# Nanobody mutations against a TonB family protein

Target, a bacterial TonB family protein: MTSSDDGRPIPYAQVRVMGDSISDWTDDAGAYRLEGLTRGPWRIRVVHPGHDSLDLRVVVPGDRAVRLDVTLAARPGPSVDALSDFEPFQVAYTLPALLNPAEVSHMIQQQYPAELAARGIGGEAVLRLWLDERGRVVRSLLSASSGQAALDSIALSISEQMRFRPAKNRDQMVRVIVRIPVLFTVPDSVRRAGRPGPPG

Starting nanobody, numbered sequentially along its chain: DVQLVESGGGVVQPGGSLRLSCVASGYTLGSAAMGWYRQAPGKEREKVAHIDIFFITTYADSAKGRFTISRDESKNTVYLQMNSLRPEDTAAYYCRAEILVGGRTYWGQGTLVTVSS

The two are predicted to dock like this:
Amino acid sequence: MTSSDDGRPIPYAQVRVMGDSISDWTDDAGAYRLEGLTRGPWRIRVVHPGHDSLDLRVVVPGDRAVRLDVTLAARPGPSVDALSDFEPFQVAYTLPALLNPAEVSHMIQQQYPAELAARGIGGEAVLRLWLDERGRVVRSLLSASSGQAALDSIALSISEQMRFRPAKNRDQMVRVIVRIPVLFTVPDSVRRAGRPGPPG
Amino acid sequence: DVQLVESGGGVVQPGGSLRLSCVASGYTLGSAAMGWYRQAPGKEREKVAHIDIFFITTYADSAKGRFTISRDESKNTVYLQMNSLRPEDTAAYYCRAEILVGGRTYWGQGTLVTVSS
């Protein structure tokens, strides 16, 4: 899987089968593999932070693997110059504060891959976020990996929905860069059960 | 000026319950991950429970199923509900705030919990 902008591999993109639980994540080389598809037509959705999502149709022949090379278009982002006014948070500033914690918590729980949760696999992704004067996240980068490409990509995607009270220098809202850890941990009931998920 | 003030400690019989409170001032809870730690005499301080800005909770194995961490944004307060207390839960309990921006850590003064018959 590659970006249409520069032809480089896109790591940590989600490739999932619509209407099924079958999915995979691209590796550092942009490679992925979907297993368990029966013969016939399937719909596949590809999602990566900073790129437009892509819906594809593929027909599985049933007697061999199908190669599907995907190219994603990057979404327009702020230029390097537009980010130059962002500064590291200063101790004298009024702290930004998350305004939608329940919504973000819900997204973390809903987007946690069921396969990883069932295996007890979690982690903590640390993000670097550029917050504008309205407290909106205008850019996100992975500062430290959770150890799982899928969790890292989910954290980056969820960060686009975070809303903050902006940082203030005295009475002025300021543009700042912040670090936000995002923890993926398995609820105790799921870990202790160790079984396939309960009915919906 | 960041301050954490714990309360709710005391002496309780085994099997009893206590609710610890930690009132934060100088910041809002949306700016910090919060935790409860404890230190028994002669032992190292250990994490008991943690709640992040997204309300995701984690617990030490010794606390799972008995202790519950929660936060009340309207009162700027973090709680530790301790049920089915055992003598080995006897310790000084400390509230900790980790400010996500800049990484500064703040501790409360501690509150004593004694579980004895």

All structures and binding outcomes here come from computation, not from experiment.

## Mutant 1: G30Y/S31W

What do two aromatic side chains in the nanobody's CDR1 do?

Prediction: G30Y/S31W makes predicted binding much weaker. In the starting design, G30 forms a backbone-to-backbone hydrogen bond with target L98, while S31 rests against target L95 and hydrogen-bonds to the backbone of P96. The mutant has no reliable pose. Such a close approach may leave little room for rings, and the starting design remains the current lead.

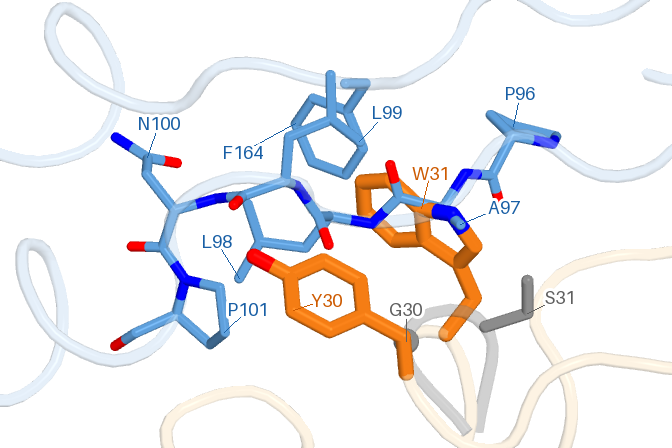
G30Y/S31W laid onto the earlier pose near target P96 and L98, with old side chains gray, new ones orange and target residues blue. The close-ups each come from a single predicted structure, whose polar contacts are dashed; a bond that most other predictions lack is treated as absent in the text.

## Mutant 2: S31D/F54L/I56P

How does a charge in CDR1 combine with two CDR2 mutations?

Prediction: S31D/F54L/I56P is a far poorer predicted binder, with no dependable placement on the target. Binder F54 normally lies against target L98, V104, S105, I108, M162, I180 and V182, whereas I56 only grazes the surface. Leucine may fill that largely hydrophobic site less well, and proline restricts the backbone, but neither is tested separately from S31D.

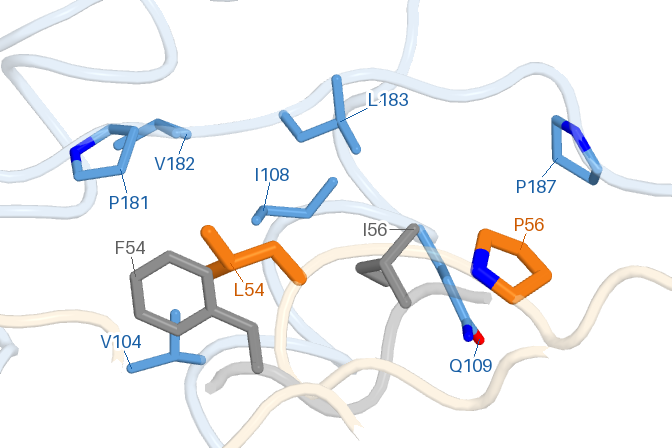
F54L and I56P near target V104, I108, V182 and L183.

## Mutant 3: S31D

What does the aspartate do alone?

Prediction: S31D has a large negative predicted effect, leaving no trustworthy pose. The serine hydroxyl can donate a hydrogen bond to the backbone carbonyl of target P96. Charged aspartate cannot, and it would also sit beside the nonpolar target L95. This mutation could suffice to explain mutant 2.

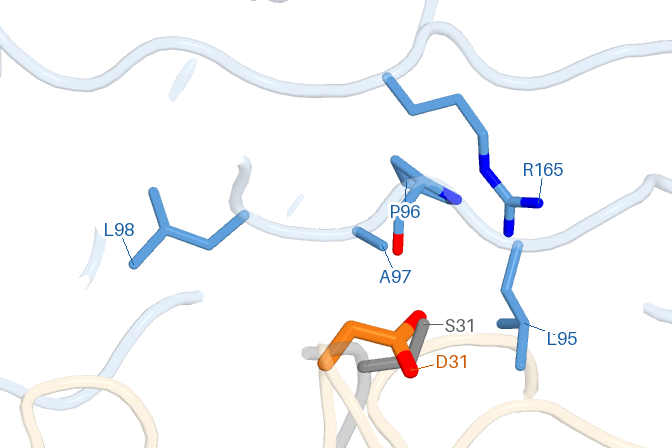
S31D laid onto the earlier pose beside target L95 and P96.

## Mutant 4: F55L/V101M

What follows from exchanging hydrophobic residues in CDR2 and CDR3?

Prediction: With F55L/V101M, predicted binding is stronger, and this becomes the current lead. Binder L55 covers target P101 and A102, as phenylalanine did. Binder M101 keeps valine's contacts with target F89 and V178 but loses P96, and binder F54 stops packing against target S105. The contacts do not explain the gain, and neither mutation can be credited alone.

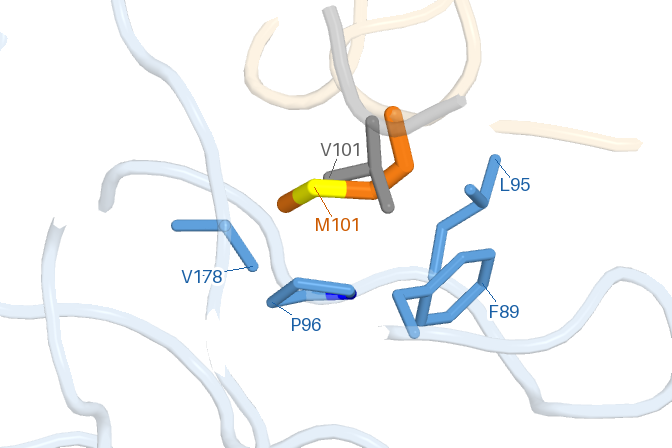
V101M among target F89, L95, P96 and V178.

## Mutant 5: T58Q/I99M/T105I

How does the current lead respond to one CDR2 and two CDR3 mutations?

Prediction: T58Q/I99M/T105I is a better predicted binder and takes over as the current lead. Binder position 58 shifts from target T185 to L183, M99 keeps isoleucine's contact with target L95, and binder position 105 has no steady contact before or after. Framework K64 also no longer sits near the like-charged target R191. Reduced repulsion may help, though the individual contributions are unresolved.

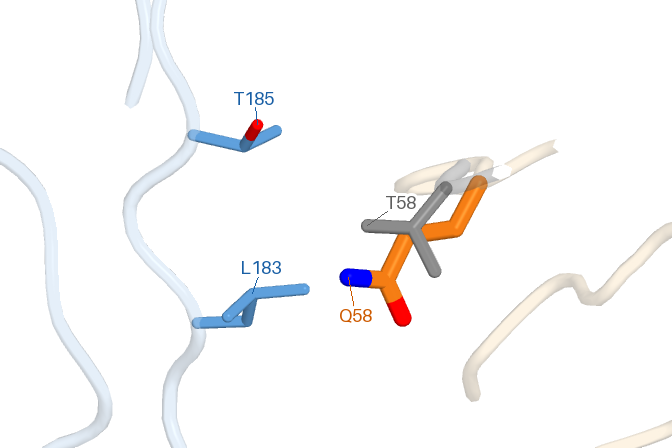
T58Q near target L183 and T185.

## Mutant 6: S31D/M101I

What happens when aspartate at 31 accompanies a branched residue at 101?

Prediction: For S31D/M101I, predicted binding is far weaker and the pose is uncertain. In the current lead, M101 touches target F89, P96 and V178. Isoleucine might fit there differently, but S31D already has this effect alone in the starting design, so little can be concluded about M101I.

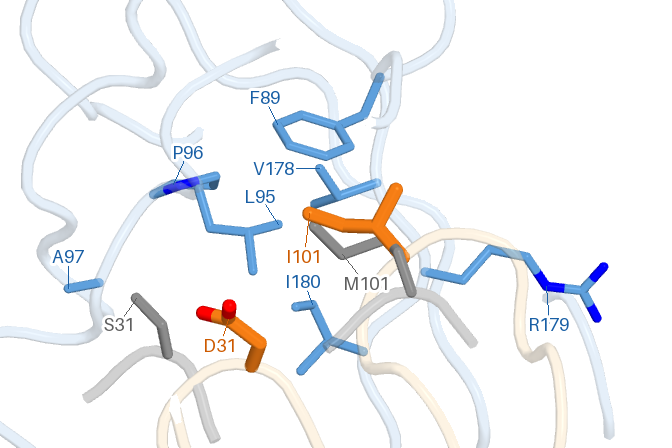
M101I and S31D near target F89, L95, P96 and V178.

## Mutant 7: L55V

Does the size of this CDR2 side chain matter?

Prediction: The predicted effect of L55V is strongly negative. Leucine touches both P101 and A102 on a target helix, while valine reaches only P101. Binder M99 also loses its contact with target L95. Since phenylalanine and leucine both reach A102, valine is probably too short, and the nanobody may sit differently as a result.

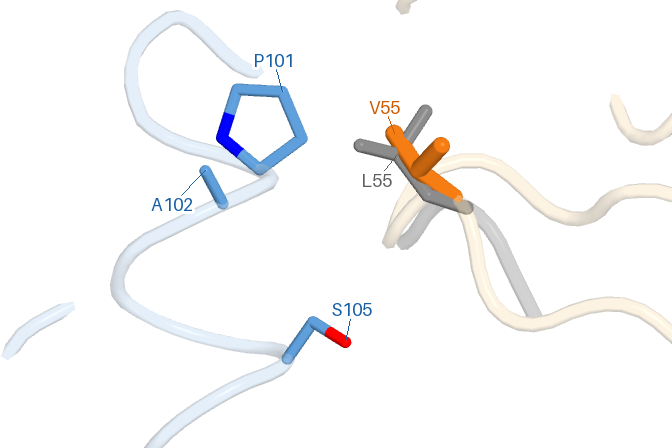
L55V beside target P101, A102 and S105.

## Mutant 8: G30W/M101Y

What comes of placing rings in both CDR1 and CDR3?

Prediction: G30W/M101Y is a much poorer predicted binder, and no convincing complex emerges. Tryptophan could obstruct the backbone pairing of G30 with target L98, as proposed for tyrosine in mutant 1. The tyrosine at 101 could also be too rigid for methionine's place among target F89, P96 and V178. Either or both may be responsible.

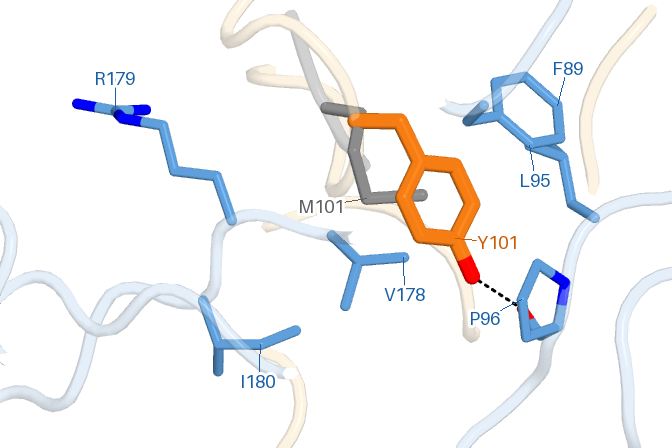
M101Y near target F89, P96 and V178.

## Mutant 9: S31G/D52G/I56Q

What is the effect of two glycines and a glutamine?

Prediction: S31G/D52G/I56Q gives much weaker predicted binding, without a settled pose. Glycine removes the serine side chain from beside target L95 and P96. Binder D52 only brushes target L183, but I56 now packs against it, a role that polar glutamine may suit less well. Added loop flexibility is another possible cost.

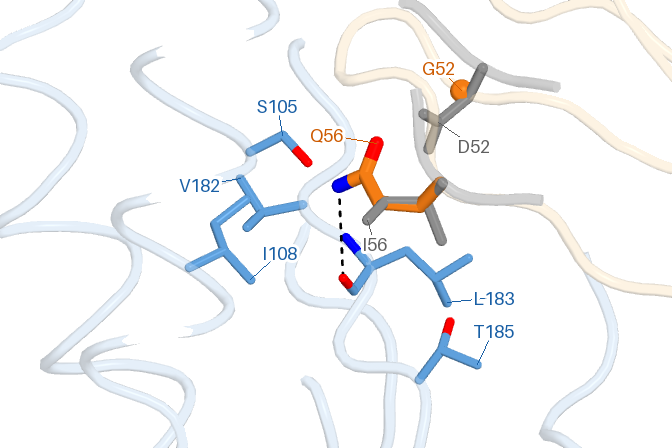
I56Q and D52G near target I108, V182 and L183.

## Mutant 10: D52R

What does a charge reversal in CDR2 do?

Prediction: D52R has a sharply negative predicted effect and yields no credible pose. Binder D52 makes only marginal contact with target L183, so direct contacts do not account for the result. Aspartate may support the loop's shape, or arginine may be too large here.

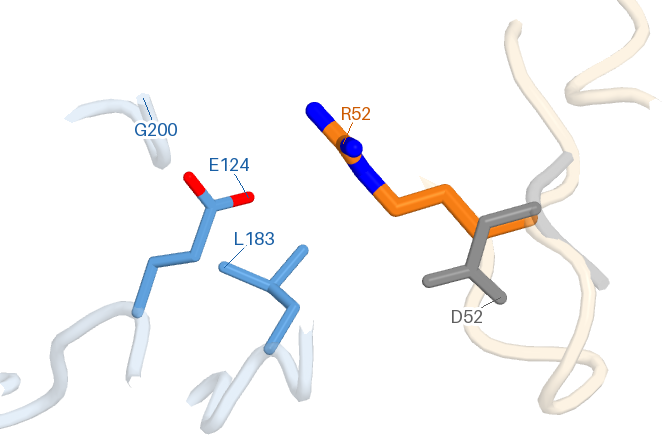
D52R with target E124, L183 and G200.

## Mutant 11: S31T/L100H

How do threonine in CDR1 and histidine in CDR3 fare together?

Prediction: Under S31T/L100H, predicted binding is much weaker, and the nanobody cannot be placed reliably. Threonine retains a hydroxyl but adds a methyl group near target L95 and P96. Histidine makes position 100 more polar where leucine meets target I180. Crowding and a poorer hydrophobic match are both plausible causes.

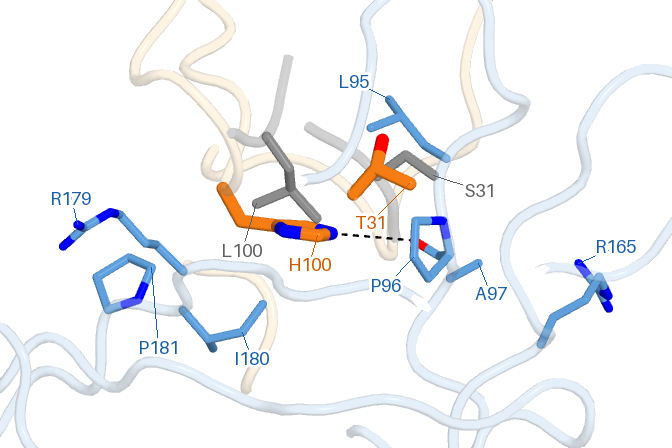
S31T and L100H near target L95, P96 and I180.

## Mutant 12: S31N/D52I

What if position 31 takes an amide and position 52 a hydrocarbon side chain?

Prediction: S31N/D52I is a far poorer predicted binder with an unresolved pose. Asparagine can donate a hydrogen bond but may be too large for serine's place by target P96. Isoleucine, although chemically suited to the nearby target L183, would remove any polar support that D52 gives its own loop.

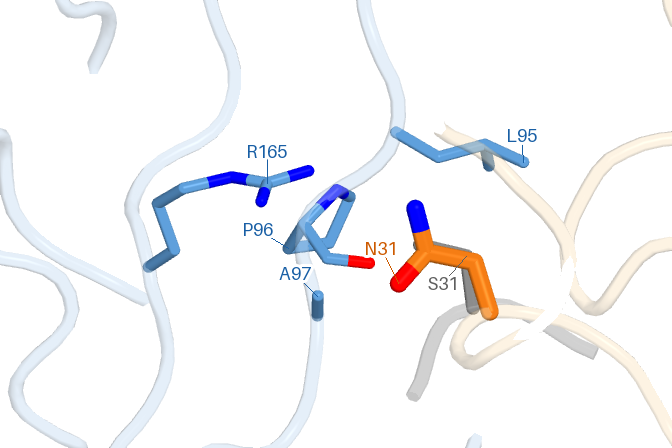
S31N laid onto the earlier pose near target L95, P96 and R165.

## Mutant 13: S31R/I53L/I56V

How does arginine at 31 combine with two conservative CDR2 mutations?

Prediction: The predicted effect of S31R/I53L/I56V is large and negative, with no well-defined complex. Binder I53 and I56 ordinarily rest on target L98 and L183, respectively, and their replacements stay hydrophobic. Arginine is the most drastic change, bringing bulk and charge to serine's site by target P96, but it is not isolated.

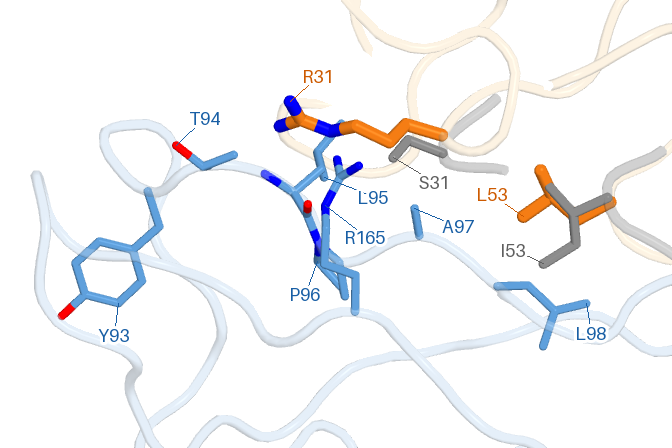
S31R and I53L laid onto the earlier pose near target L95, P96, L98 and R165.

## Mutant 14: T28S/F54W

What results from a smaller residue at 28 and a larger ring at 54?

Prediction: T28S/F54W leaves predicted binding far weaker and the pose in doubt. In the current lead, T28 hydrogen-bonds to target R165, which serine could in principle also do. Tryptophan may overfill the site that binder F54 occupies among target L98, V104, I108, M162, I180 and V182, though the pair does not prove this.

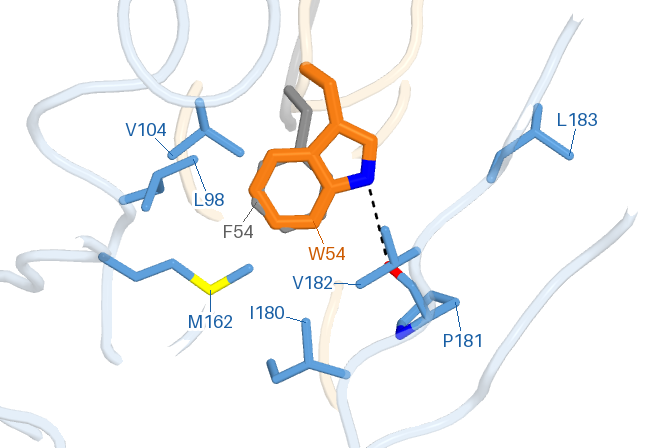
F54W among target L98, V104, M162, I180 and V182.

## Mutant 15: S31T/F54L/L55M

What happens when threonine at 31 joins two hydrophobic CDR2 substitutions?

Prediction: S31T/F54L/L55M makes a much poorer predicted binder that lacks a reliable pose. It alters the binder's contacts with target P96, the hydrophobic site around V182, and the helix at P101 and A102 all at once. As in mutant 2, F54L comes with a mutation at 31, so its own cost is unknown.

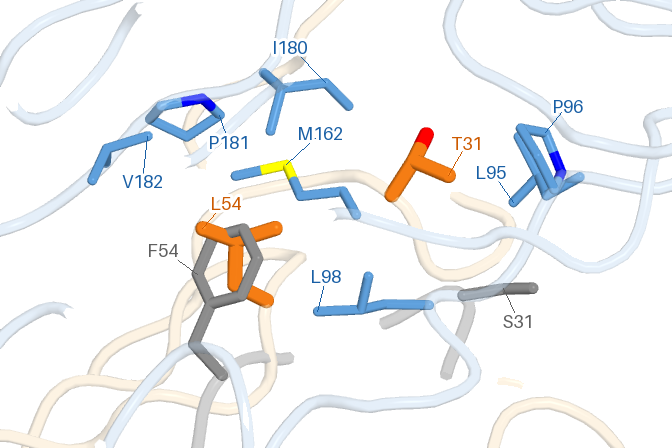
F54L and S31T near target L95, P96, M162 and V182.

## Mutant 16: A33G

What does removing a methyl group from CDR1 do?

Prediction: A33G has a positive predicted effect and becomes the current lead. Neither alanine nor glycine touches the target consistently, so direct contacts offer no explanation. Glycine may give neighboring loops more room or let the backbone settle differently.

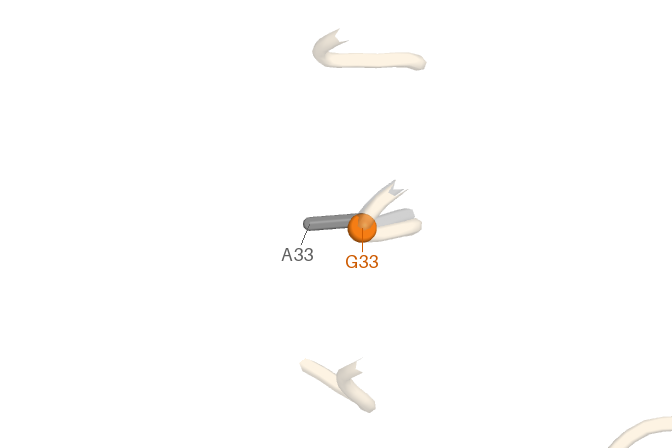
A33G, with no target residue close enough to be drawn.

## Mutant 17: S31I/L55T

What comes of a nonpolar residue at 31 and a polar one at 55?

Prediction: With S31I/L55T, predicted binding is much weaker and no dependable pose remains. Isoleucine has no hydroxyl to offer the backbone of target P96. Binder L55 now covers target P101, A102 and S105, and threonine, like valine, may be too short for this role. The mutations are not carried forward.

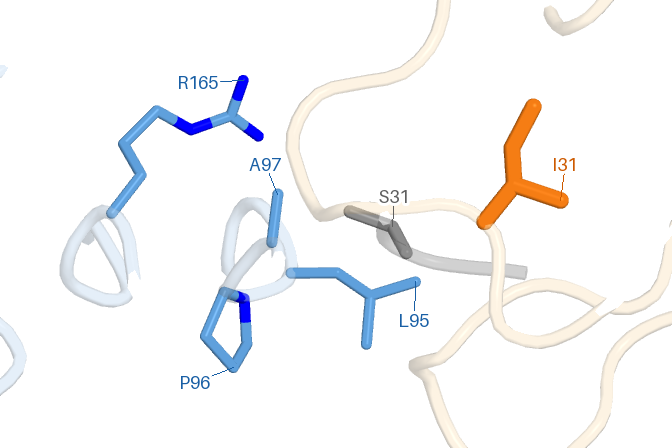
S31I laid onto the earlier pose beside target L95 and P96.

## What the target favors

The best design overall is mutant 16, which carries A33G/F55L/T58Q/I99M/V101M/T105I. Its predicted binding is much stronger than the starting design's, although its modelled interface is only moderately certain.

Final nanobody: DVQLVESGGGVVQPGGSLRLSCVASGYTLGSAGMGWYRQAPGKEREKVAHIDIFLITQYADSAKGRFTISRDESKNTVYLQMNSLRPEDTAAYYCRAEMLMGGRIYWGQGTLVTVSS

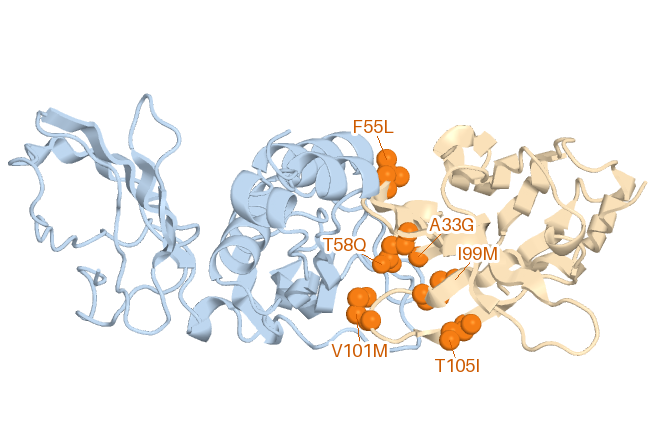
The final complex, with the target pale blue, the binder pale orange and side chains that differ from the start as orange spheres.

The predictions favor a compact CDR1 against the target loop from L95 to L98. Binder G30 pairs with the L98 backbone, S31 hydrogen-bonds to the P96 backbone, and glycine is preferred over alanine at 33. Every mutant that replaces S31 is a far poorer predicted binder, although only aspartate is tested alone.

In CDR2, the predictions favor F54 in the hydrophobic site between the target's helix and strands, with its backbone hydrogen-bonded to target S105. Binder I53 covers target L98, I56 meets I108 and L183, and Q58 also rests on L183. Position 55 appears to need a hydrophobic side chain long enough to reach target A102.

In CDR3, the favored design is nonpolar, with M99 on target L95, L100 on I180, and M101 on F89, P96 and V178. Elsewhere, binder T28 hydrogen-bonds to target R165, and K64 forms a salt bridge with target D188.

The clearest mutations to avoid are S31D, D52R and L55V, each strongly negative on its own in the predictions. Bulky residues at 30 and replacements for F54 also look unfavorable, but that evidence comes only from combined mutations.